The target is phosphoglycolate phosphatase from Alphaproteobacteria, an enzyme that removes the phosphate from 2-phosphoglycolate.

Target sequence: MTNDRIDAIVFDLDGTLIDSAPDLRAALNVFLVTQGRSEIDLATVHRMIGDGSTVFVRQAMEMTGDPADETELPAMVRAYLDIYEANVAVLTEPYDGVLDTLAAIKKAGYRTGVCTNKPQAAALGVLDALGLAPHIDAVGGGDHYPERKPHPGHLLGLLNDLGVDPGRTIMVGDNEHDAAAAEGAGAEFVLMSYGYARKPLDQIPAAARLDRFTDLPDVIARLDRSPSS

The starting design is a helical minibinder of 80 residues: NQDQRDLLLFLFAAHIAAAPPEEREGLRLLSRAQARAYRAGNPEEQQEIVEEAIGDVLAASPEIRDRVLDLVARELELKQ

Computed backbone of the complex, before any changes:
Amino acid sequence: MTNDRIDAIVFDLDGTLIDSAPDLRAALNVFLVTQGRSEIDLATVHRMIGDGSTVFVRQAMEMTGDPADETELPAMVRAYLDIYEANVAVLTEPYDGVLDTLAAIKKAGYRTGVCTNKPQAAALGVLDALGLAPHIDAVGGGDHYPERKPHPGHLLGLLNDLGVDPGRTIMVGDNEHDAAAAEGAGAEFVLMSYGYARKPLDQIPAAARLDRFTDLPDVIARLDRSPSS
Amino acid sequence: NQDQRDLLLFLFAAHIAAAPPEEREGLRLLSRAQARAYRAGNPEEQQEIVEEAIGDVLAASPEIRDRVLDLVARELELKQ
């Protein structure tokens, strides 16, 4: 009996591996003060995570006054990112058990990747600062490929860099964009319940739904098994 | 109800963003240690968190050594 259907596990970052909302909020509010705008609270920021930095800044400007001038928005996003990138991993922590579980997944022989709408520089910085980087073989930030989640091209680009077939991949994420990217790429999808999803979790298609990251190795082993007769 | 630590986090982010590049990594590590210490519920845990971080802070940004040592001294006095 051979059990070799999966070669790679690819993770979203914010809301899956790391709880980054407090640091995202802190940098956003420094930026908003430079724009003469009111601060945004943590609960609101939780609902704003997942669509990348341009959407994050645009929504923040809309919520705190006149909408951003779209011709100036790229410069605003750069200014926000300069603040955030200097401040990665001040309050951000991995979710419980993430570090040890990633190490176990690597020891079991799987390739690992991060597929995130967070910009590449920020993603690399936080993974390094939290000691997660040794357990990740490739990182695809939101600005690293021509497409980004929910477009499957984001995941497909990362898998090409890993040298792994999408049909032999599990995508692990916390929201509907992760599920859509996995479906479009032909990968399996596992949903973590504790992240930043805005849709009801039961409306997000997944092969499994987990409350704890530490339950992931058992699910991987199940999905890696040969079909039973 | 806002977390009372939200203002402190804002001040950390603004301070780090304004700092000279060579100070930023040390200031980030210091801010992380302070934030973790504020989450801790007792002086013994707070001291352990700061002590574990000090070496890394000073190695990353020796330029802030005196500020870090002054801060640590004040934190230890507050444990009475």
């Amino acid at each position: 009996m051979t059990n070799d259907r999966i070669d790679a596990i690819v993770f979203d970052l914010d809301g899956t591996l790391i709880d980054s909302a407090p640091d995202l909020r802190a940098a956003l509010n420094v930026f908003l003060v430079t724009q003469g705008r009111s601060e945004i609270d943590l609960a609101t920021v939780h609902r704003m995570i997942g669509d990348g930095s341009t959407v994050f800044v645009r929504q923040a400007m809309e919520m705190t006054g006149d909408p951003a001038d779209e011709t100036e928005l790229p410069a605003m996003v750069r200014a926000y990112l300069d603040i955030y990138e200097a401040n990665v991993a001040v309050l951000t922590e991995p979710y419980d058990g993430v570090l040890d579980t990633l190490a176990a997944i690597k020891k079991a022989g799987y390739r690992t990747g991060v597929c995130t709408n967070k910009p590449q520089a920020a993603a690399l910085g936080v993974l390094d600062a939290l000691g997660l980087a040794p357990h990740i073989d490739a990182v695809g930030g939101g600005d690293h490929y021509p497409e980004r989640k929910p477009h499957p091209g984001h995941l497909l680009g990362l898998l090409n860099d890993l040298g792994v077939d999408p049909g032999r991949t599990i995508m692990v994420g916390d929201n509907e964009h992760d599920a859509a990217a996995a479906e479009g790429a032909g990968a399996e999808f596992v949903l973590m319940s504790y992240g930043y999803a805005r849709k009801p979790l039961d409306q997000i298609p997944a092969a499994a739904r987990l409350d704890r990251f530490t339950d992931l190795p058992d699910v991987i082993a199940r999905l890696d098994r040969s079909p039973s007769s | 109800n806002q977390d009372q630590r939200d203002l402190l986090l804002f001040l950390f982010a603004a301070h780090i963003a304004a700092a000279p590049p060579e100070e930023r990594e040390g200031l980030r590590l210091l801010s992380r240690a302070q934030a973790r210490a504020y989450r801790a519920g007792n002086p013994e845990e707070q001291q352990e968190i700061v002590e574990e971080a000090i070496g890394d802070v000073l190695a990353a940004s020796p330029e802030i050594r005196d500020r870090v040592l002054d801060l640590v001294a004040r934190e230890l006095e507050l444990k009475q």

The target's site includes a helical stretch from Arg25 to Thr34, the loop from Gly36 to Glu39, and a helix and loop from Ile83 to Glu93. All structures here are models, and every binding verdict is a prediction drawn from them, not a measurement. Each mutant is compared with the parent, the best design so far.

## Mutant 1: S61E

Problem: Is the S61E mutant, altered in a binder loop, predicted to be the better binder?

Solution: No, it is predicted to be worse. Ser61 has no steady contact with the target, and the mutant cannot be placed with confidence, so contacts do not explain the drop.

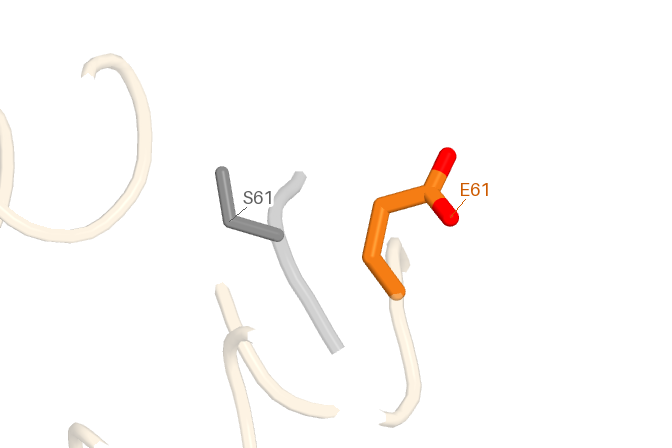
S61E is overlaid on the parent's pose with no target residue close enough to draw; in close-ups, the old side chain is gray, the new one orange and target residues blue. The close-ups each come from a single predicted structure, whose polar contacts are dashed; the description keeps to bonds found in a majority of the models.

## Mutant 2: R32K

Problem: If R32K were built into the binder's second helix, would it beat the parent?

Solution: Probably not; it is expected to fall short. Arg32 hydrogen-bonds to the target's backbone at Ala89 and Thr92, rests against Val90 and forms a salt bridge with Glu93. The mutant's pose is uncertain. Lysine keeps the charge, but probably cannot reach as many partners as arginine's broad guanidinium group.

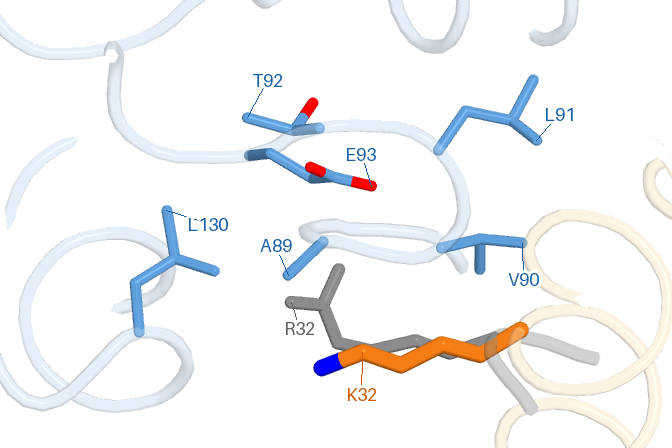
R32K is shown with target residues Ala89 to Glu93 and Leu130.

## Mutant 3: D6S

Problem: Does D6S, in the binder's first helix, help, hurt or do neither?

Solution: It hurts predicted binding. Asp6 lies against the target's Arg25 and forms a salt bridge with it. No reliable pose emerges with serine, which is shorter and uncharged, so the missing charge pair is a plausible cause.

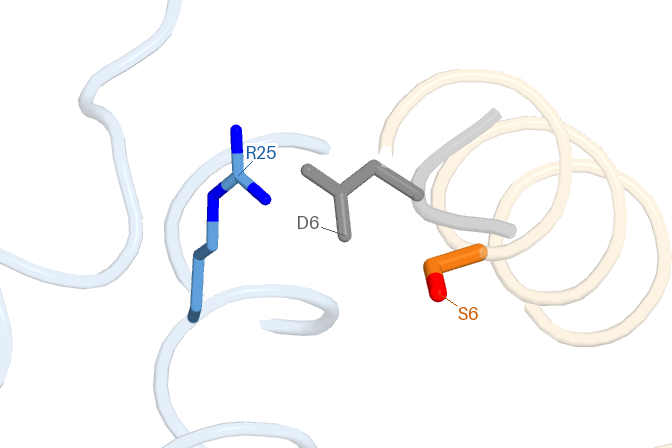
D6S is overlaid on the parent's pose beside the target's Arg25.

## Mutant 4: A35S

Problem: Is A35S, in the second helix, a stronger or weaker binder than the parent?

Solution: Weaker, by prediction. Ala35 only grazes the target's Val90 and Leu91, and the mutant has no dependable pose. A hydroxyl may suit those greasy neighbours poorly, and serine also favors helices less than alanine does.

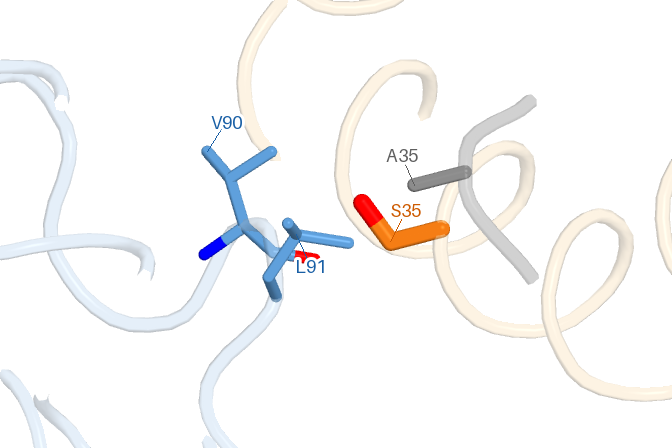
A35S is overlaid on the parent's pose near the target's Val90 and Leu91.

## Mutant 5: A13Q

Problem: What is the binding verdict on A13Q, in the first helix?

Solution: Unfavorable, with weaker binding predicted. Ala13 sits against the target's Ala26 and makes a backbone hydrogen bond with Asn87. The mutant's placement is doubtful, but such a close approach may leave too little room for glutamine.

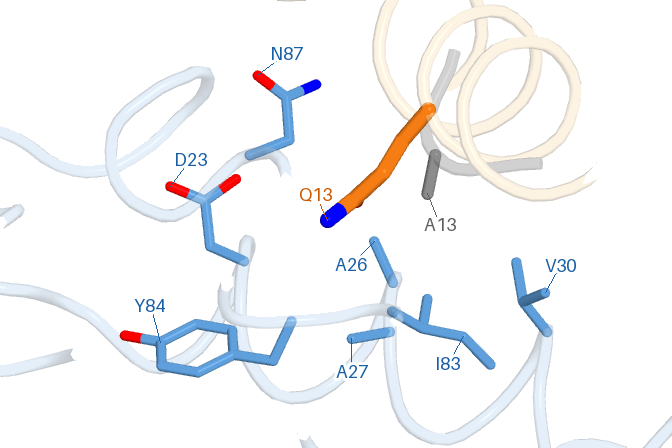
A13Q is shown among target residues including Ala26, Val30, Ile83 and Asn87.

## Mutant 6: F12S

Problem: Does F12S, also in the first helix, make the binder stickier?

Solution: No, it is predicted to be less sticky. Phe12 just brushes the target's Asn87 and Val90, and the serine version finds no convincing pose. The ring may shield nonpolar surface or support the binder's own fold.

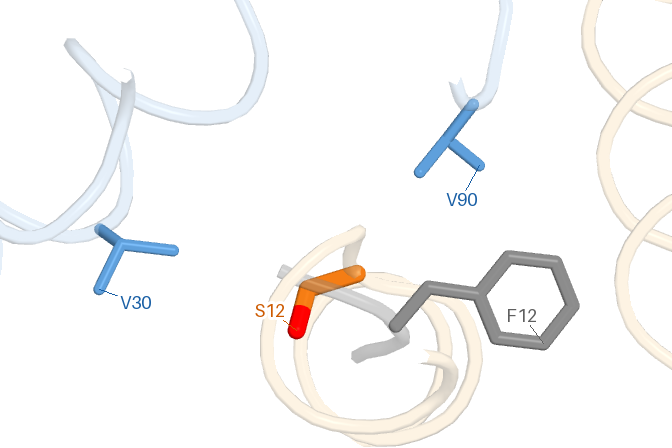
F12S is shown with the target's Val30 and Val90.

## Mutant 7: A40E

Problem: Is A40E, in the second helix, predicted to improve on the parent?

Solution: Yes, by a large margin, and it becomes the parent. Neither Ala40 nor Glu40 touches the target steadily. Elsewhere, the binder's Leu9 now meets the target's Pro22, while its Ile64 and Arg67 reach the target's Val33. Any benefit seems indirect, perhaps through how the helices settle.

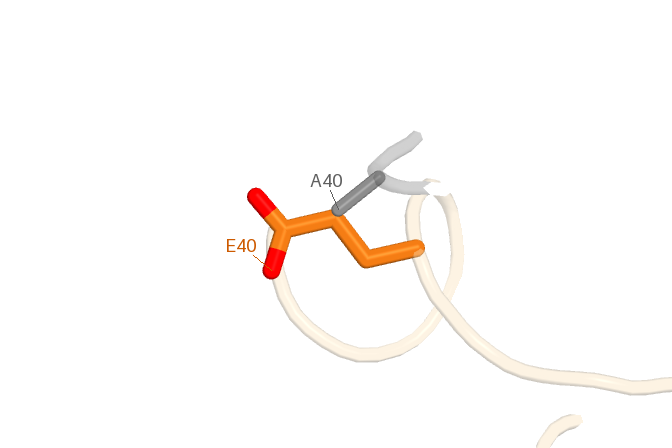
A40E is shown with no target residue close enough to draw.

## Mutant 8: A13R

Problem: Would a binder carrying A13R, in the first helix, outdo the parent?

Solution: Probably not; it is expected to fall far short. Ala13 still nestles against the target's Ala26, whereas the arginine mutant cannot be positioned reliably. Both longer, polar replacements fare badly here, which suggests that space is tight.

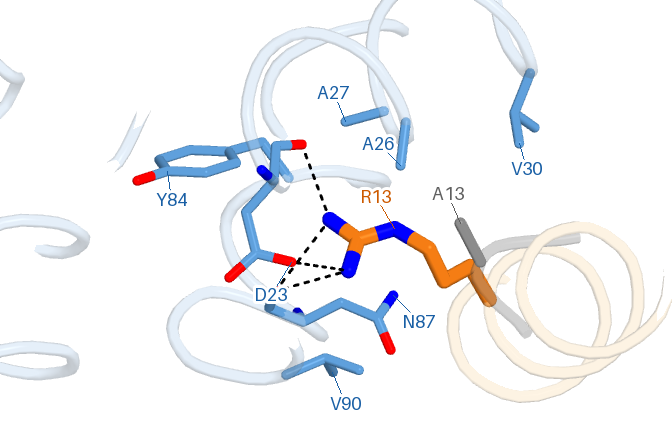
A13R is shown among target residues including Ala26, Val30, Tyr84 and Asn87.

## Mutant 9: L71K

Problem: Is L71K, in the fourth helix, helpful, harmful or neutral?

Solution: It is predicted to be very harmful. Leu71 hardly reaches the target's Glu39, while Lys71 forms a salt bridge with it, and the binder's Leu9 loses the target's Pro22. An exposed salt bridge often adds little, and it may not repay the loss of a leucine that could help pack the binder's helices.

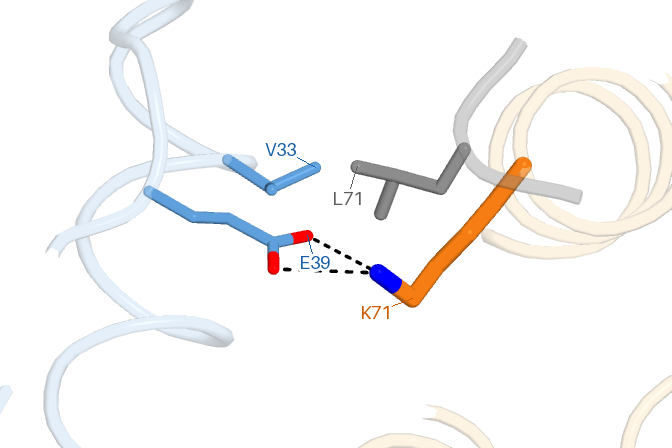
L71K is shown with the target's Val33 and Glu39.

## Mutant 10: D56Q

Problem: Does D56Q, in the third helix, bind more strongly or more weakly than the parent?

Solution: Much more strongly in the model, so it is carried forward. Position 56 makes no steady target contact either way. The binder's Ala13 regains its backbone hydrogen bond with the target's Asn87, but other changes look unhelpful. Binder residues Arg5 and Asp6 approach like charges on the target's Arg25 and Glu39, respectively. The binder also loses packing at Asp6 and Leu9, and Arg28's bond to the target's Val88 backbone. The contacts do not account for the gain, though glutamine generally suits a helix better than aspartate.

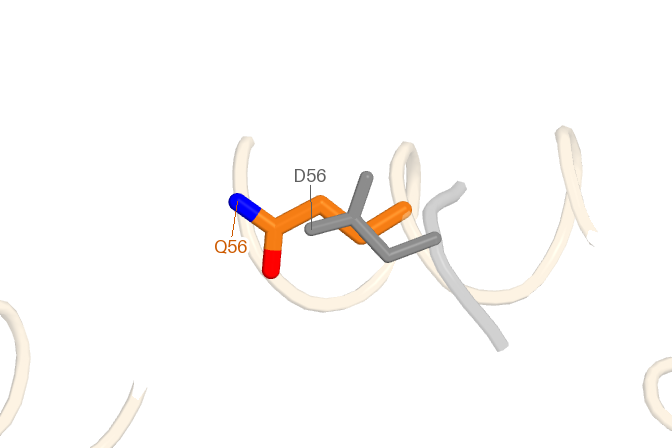
D56Q is shown with the old binder overlaid on the new pose and no target residue close enough to draw.

## Mutant 11: R28W

Problem: What is the verdict on R28W, in the second helix?

Solution: Unfavorable: predicted binding weakens. Arg28 hydrogen-bonds to the target's Ala86 backbone and leans on Asn87 and Val90. Trp28 instead lies against Asn87, Val88 and Ala129 and bonds to the Val88 backbone. The binder's Arg5 and Leu9 gain packing and two like-charge pairs disappear, but Ala13 loses its bond to the target's Asn87. The rigid ring may shift the binder into a poorer fit.

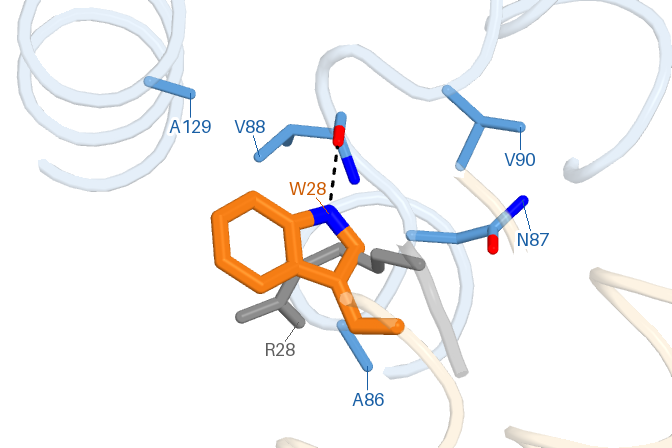
R28W is shown with the target's Ala86, Asn87, Val88, Val90 and Ala129.

## Mutant 12: L9E

Problem: Does L9E, in the first helix, make the binder stickier?

Solution: Yes, it is predicted to be stickier, and it becomes the parent. Glu9 rests on the target's Leu91 as Leu9 did, presumably through its carbon stem. The binder's Phe12 gains the target's Val90, Arg39 pairs with the target's Glu93, and Glu75 meets the target's Glu39. The binder's Arg5 no longer crowds the target's Arg25, although Arg28 gives up a hydrogen bond and Arg74 some packing. The gain may come from this wider adjustment.

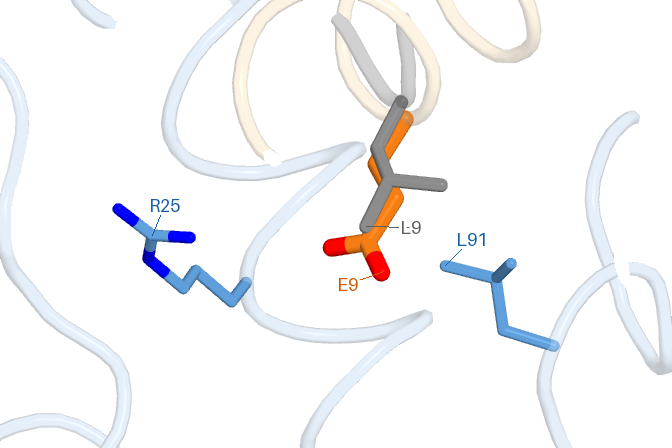
L9E is shown with the target's Arg25 and Leu91.

## Mutant 13: F10Y

Problem: Is F10Y, in the first helix, predicted to be the better binder?

Solution: No, it is predicted to be far worse. Phe10 covers the target's Asn29, Val30 and Val33, whereas Tyr10 contacts Ala26 and Val30. The binder's Leu71 picks up Val33, but its Ala13, Arg24 and Arg74 lose contacts with the target's Asn87, Ala86 and Val33, respectively. The added hydroxyl probably fits this largely nonpolar patch badly and displaces the ring.

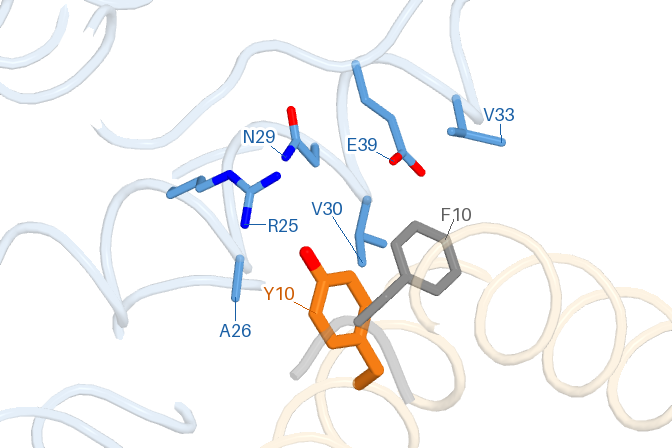
F10Y is shown among target residues including Ala26, Asn29, Val30 and Val33.

## Mutant 14: R74Y

Problem: If R74Y were built into the fourth helix, would it beat the parent?

Solution: Probably not; they are predicted to be about even, so the parent stays. Arg74 hydrogen-bonds to the target's backbone at Val33 and Thr34. Tyr74 instead lies against Val33 and Gly36, while the binder's Leu78 loses the target's Arg37. Ring packing seems to offset the lost contacts.

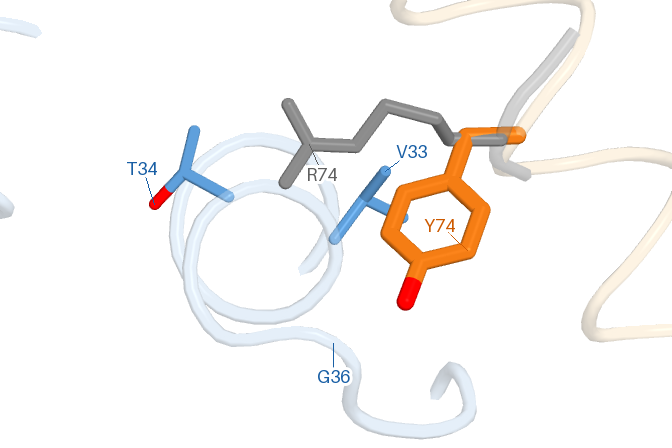
R74Y is shown with the target's Val33, Thr34 and Gly36.

## Mutant 15: I16T

Problem: Does I16T, in the first helix, help, hurt or do neither?

Solution: It is predicted to be neutral, and the parent is kept. Ile16 rests on the target's Ala86 and Asn87; Thr16 keeps Ala86 and hydrogen-bonds to Asn87. The binder's Arg28 and Ser31 gain packing on the target's Val88 and Val90, respectively, while Ala13 loses its bond to Asn87 and Arg32 its packing on Val90. These exchanges appear to cancel.

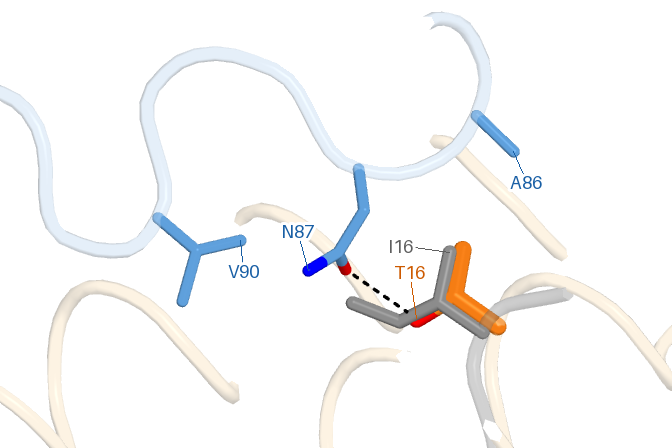
I16T is shown with the target's Ala86, Asn87 and Val90.

## What the target wants

The best design carries A40E, D56Q and L9E. It is predicted to bind far better than the starting design, with a confidently modelled interface.

Final sequence: NQDQRDLLEFLFAAHIAAAPPEEREGLRLLSRAQARAYREGNPEEQQEIVEEAIGQVLAASPEIRDRVLDLVARELELKQ

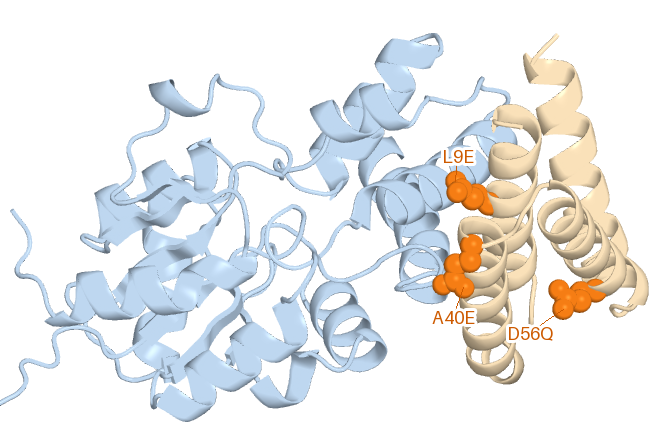
The final complex shows the target in pale blue, the binder in pale orange and the side chains changed from the start as orange spheres.

On the binder's first helix, the predictions favor Phe10 against the target's Val30 and Val33, a small Ala13 against Ala26, Phe12 near Val90, and Asp6 paired with Arg25. Glutamate is preferred to leucine at binder position 9, beside the target's Leu91. On the second helix, Arg32 grips the target's backbone at Ala89 and Thr92 and joins the binder's Arg36 and Arg39 around the target's Glu93.

Binder position 16 accepts isoleucine or threonine, and position 74 arginine or tyrosine. Glu40 and Gln56 are favored without steady target contact, so positions outside the interface deserve attention too.

The predictions argue against long polar side chains at binder position 13, tyrosine at 10, serine at 6, 12 or 35, lysine at 32 or 71, tryptophan at 28 and glutamate at 61. Neither a conservative swap nor a new salt bridge guarantees that predicted binding will hold.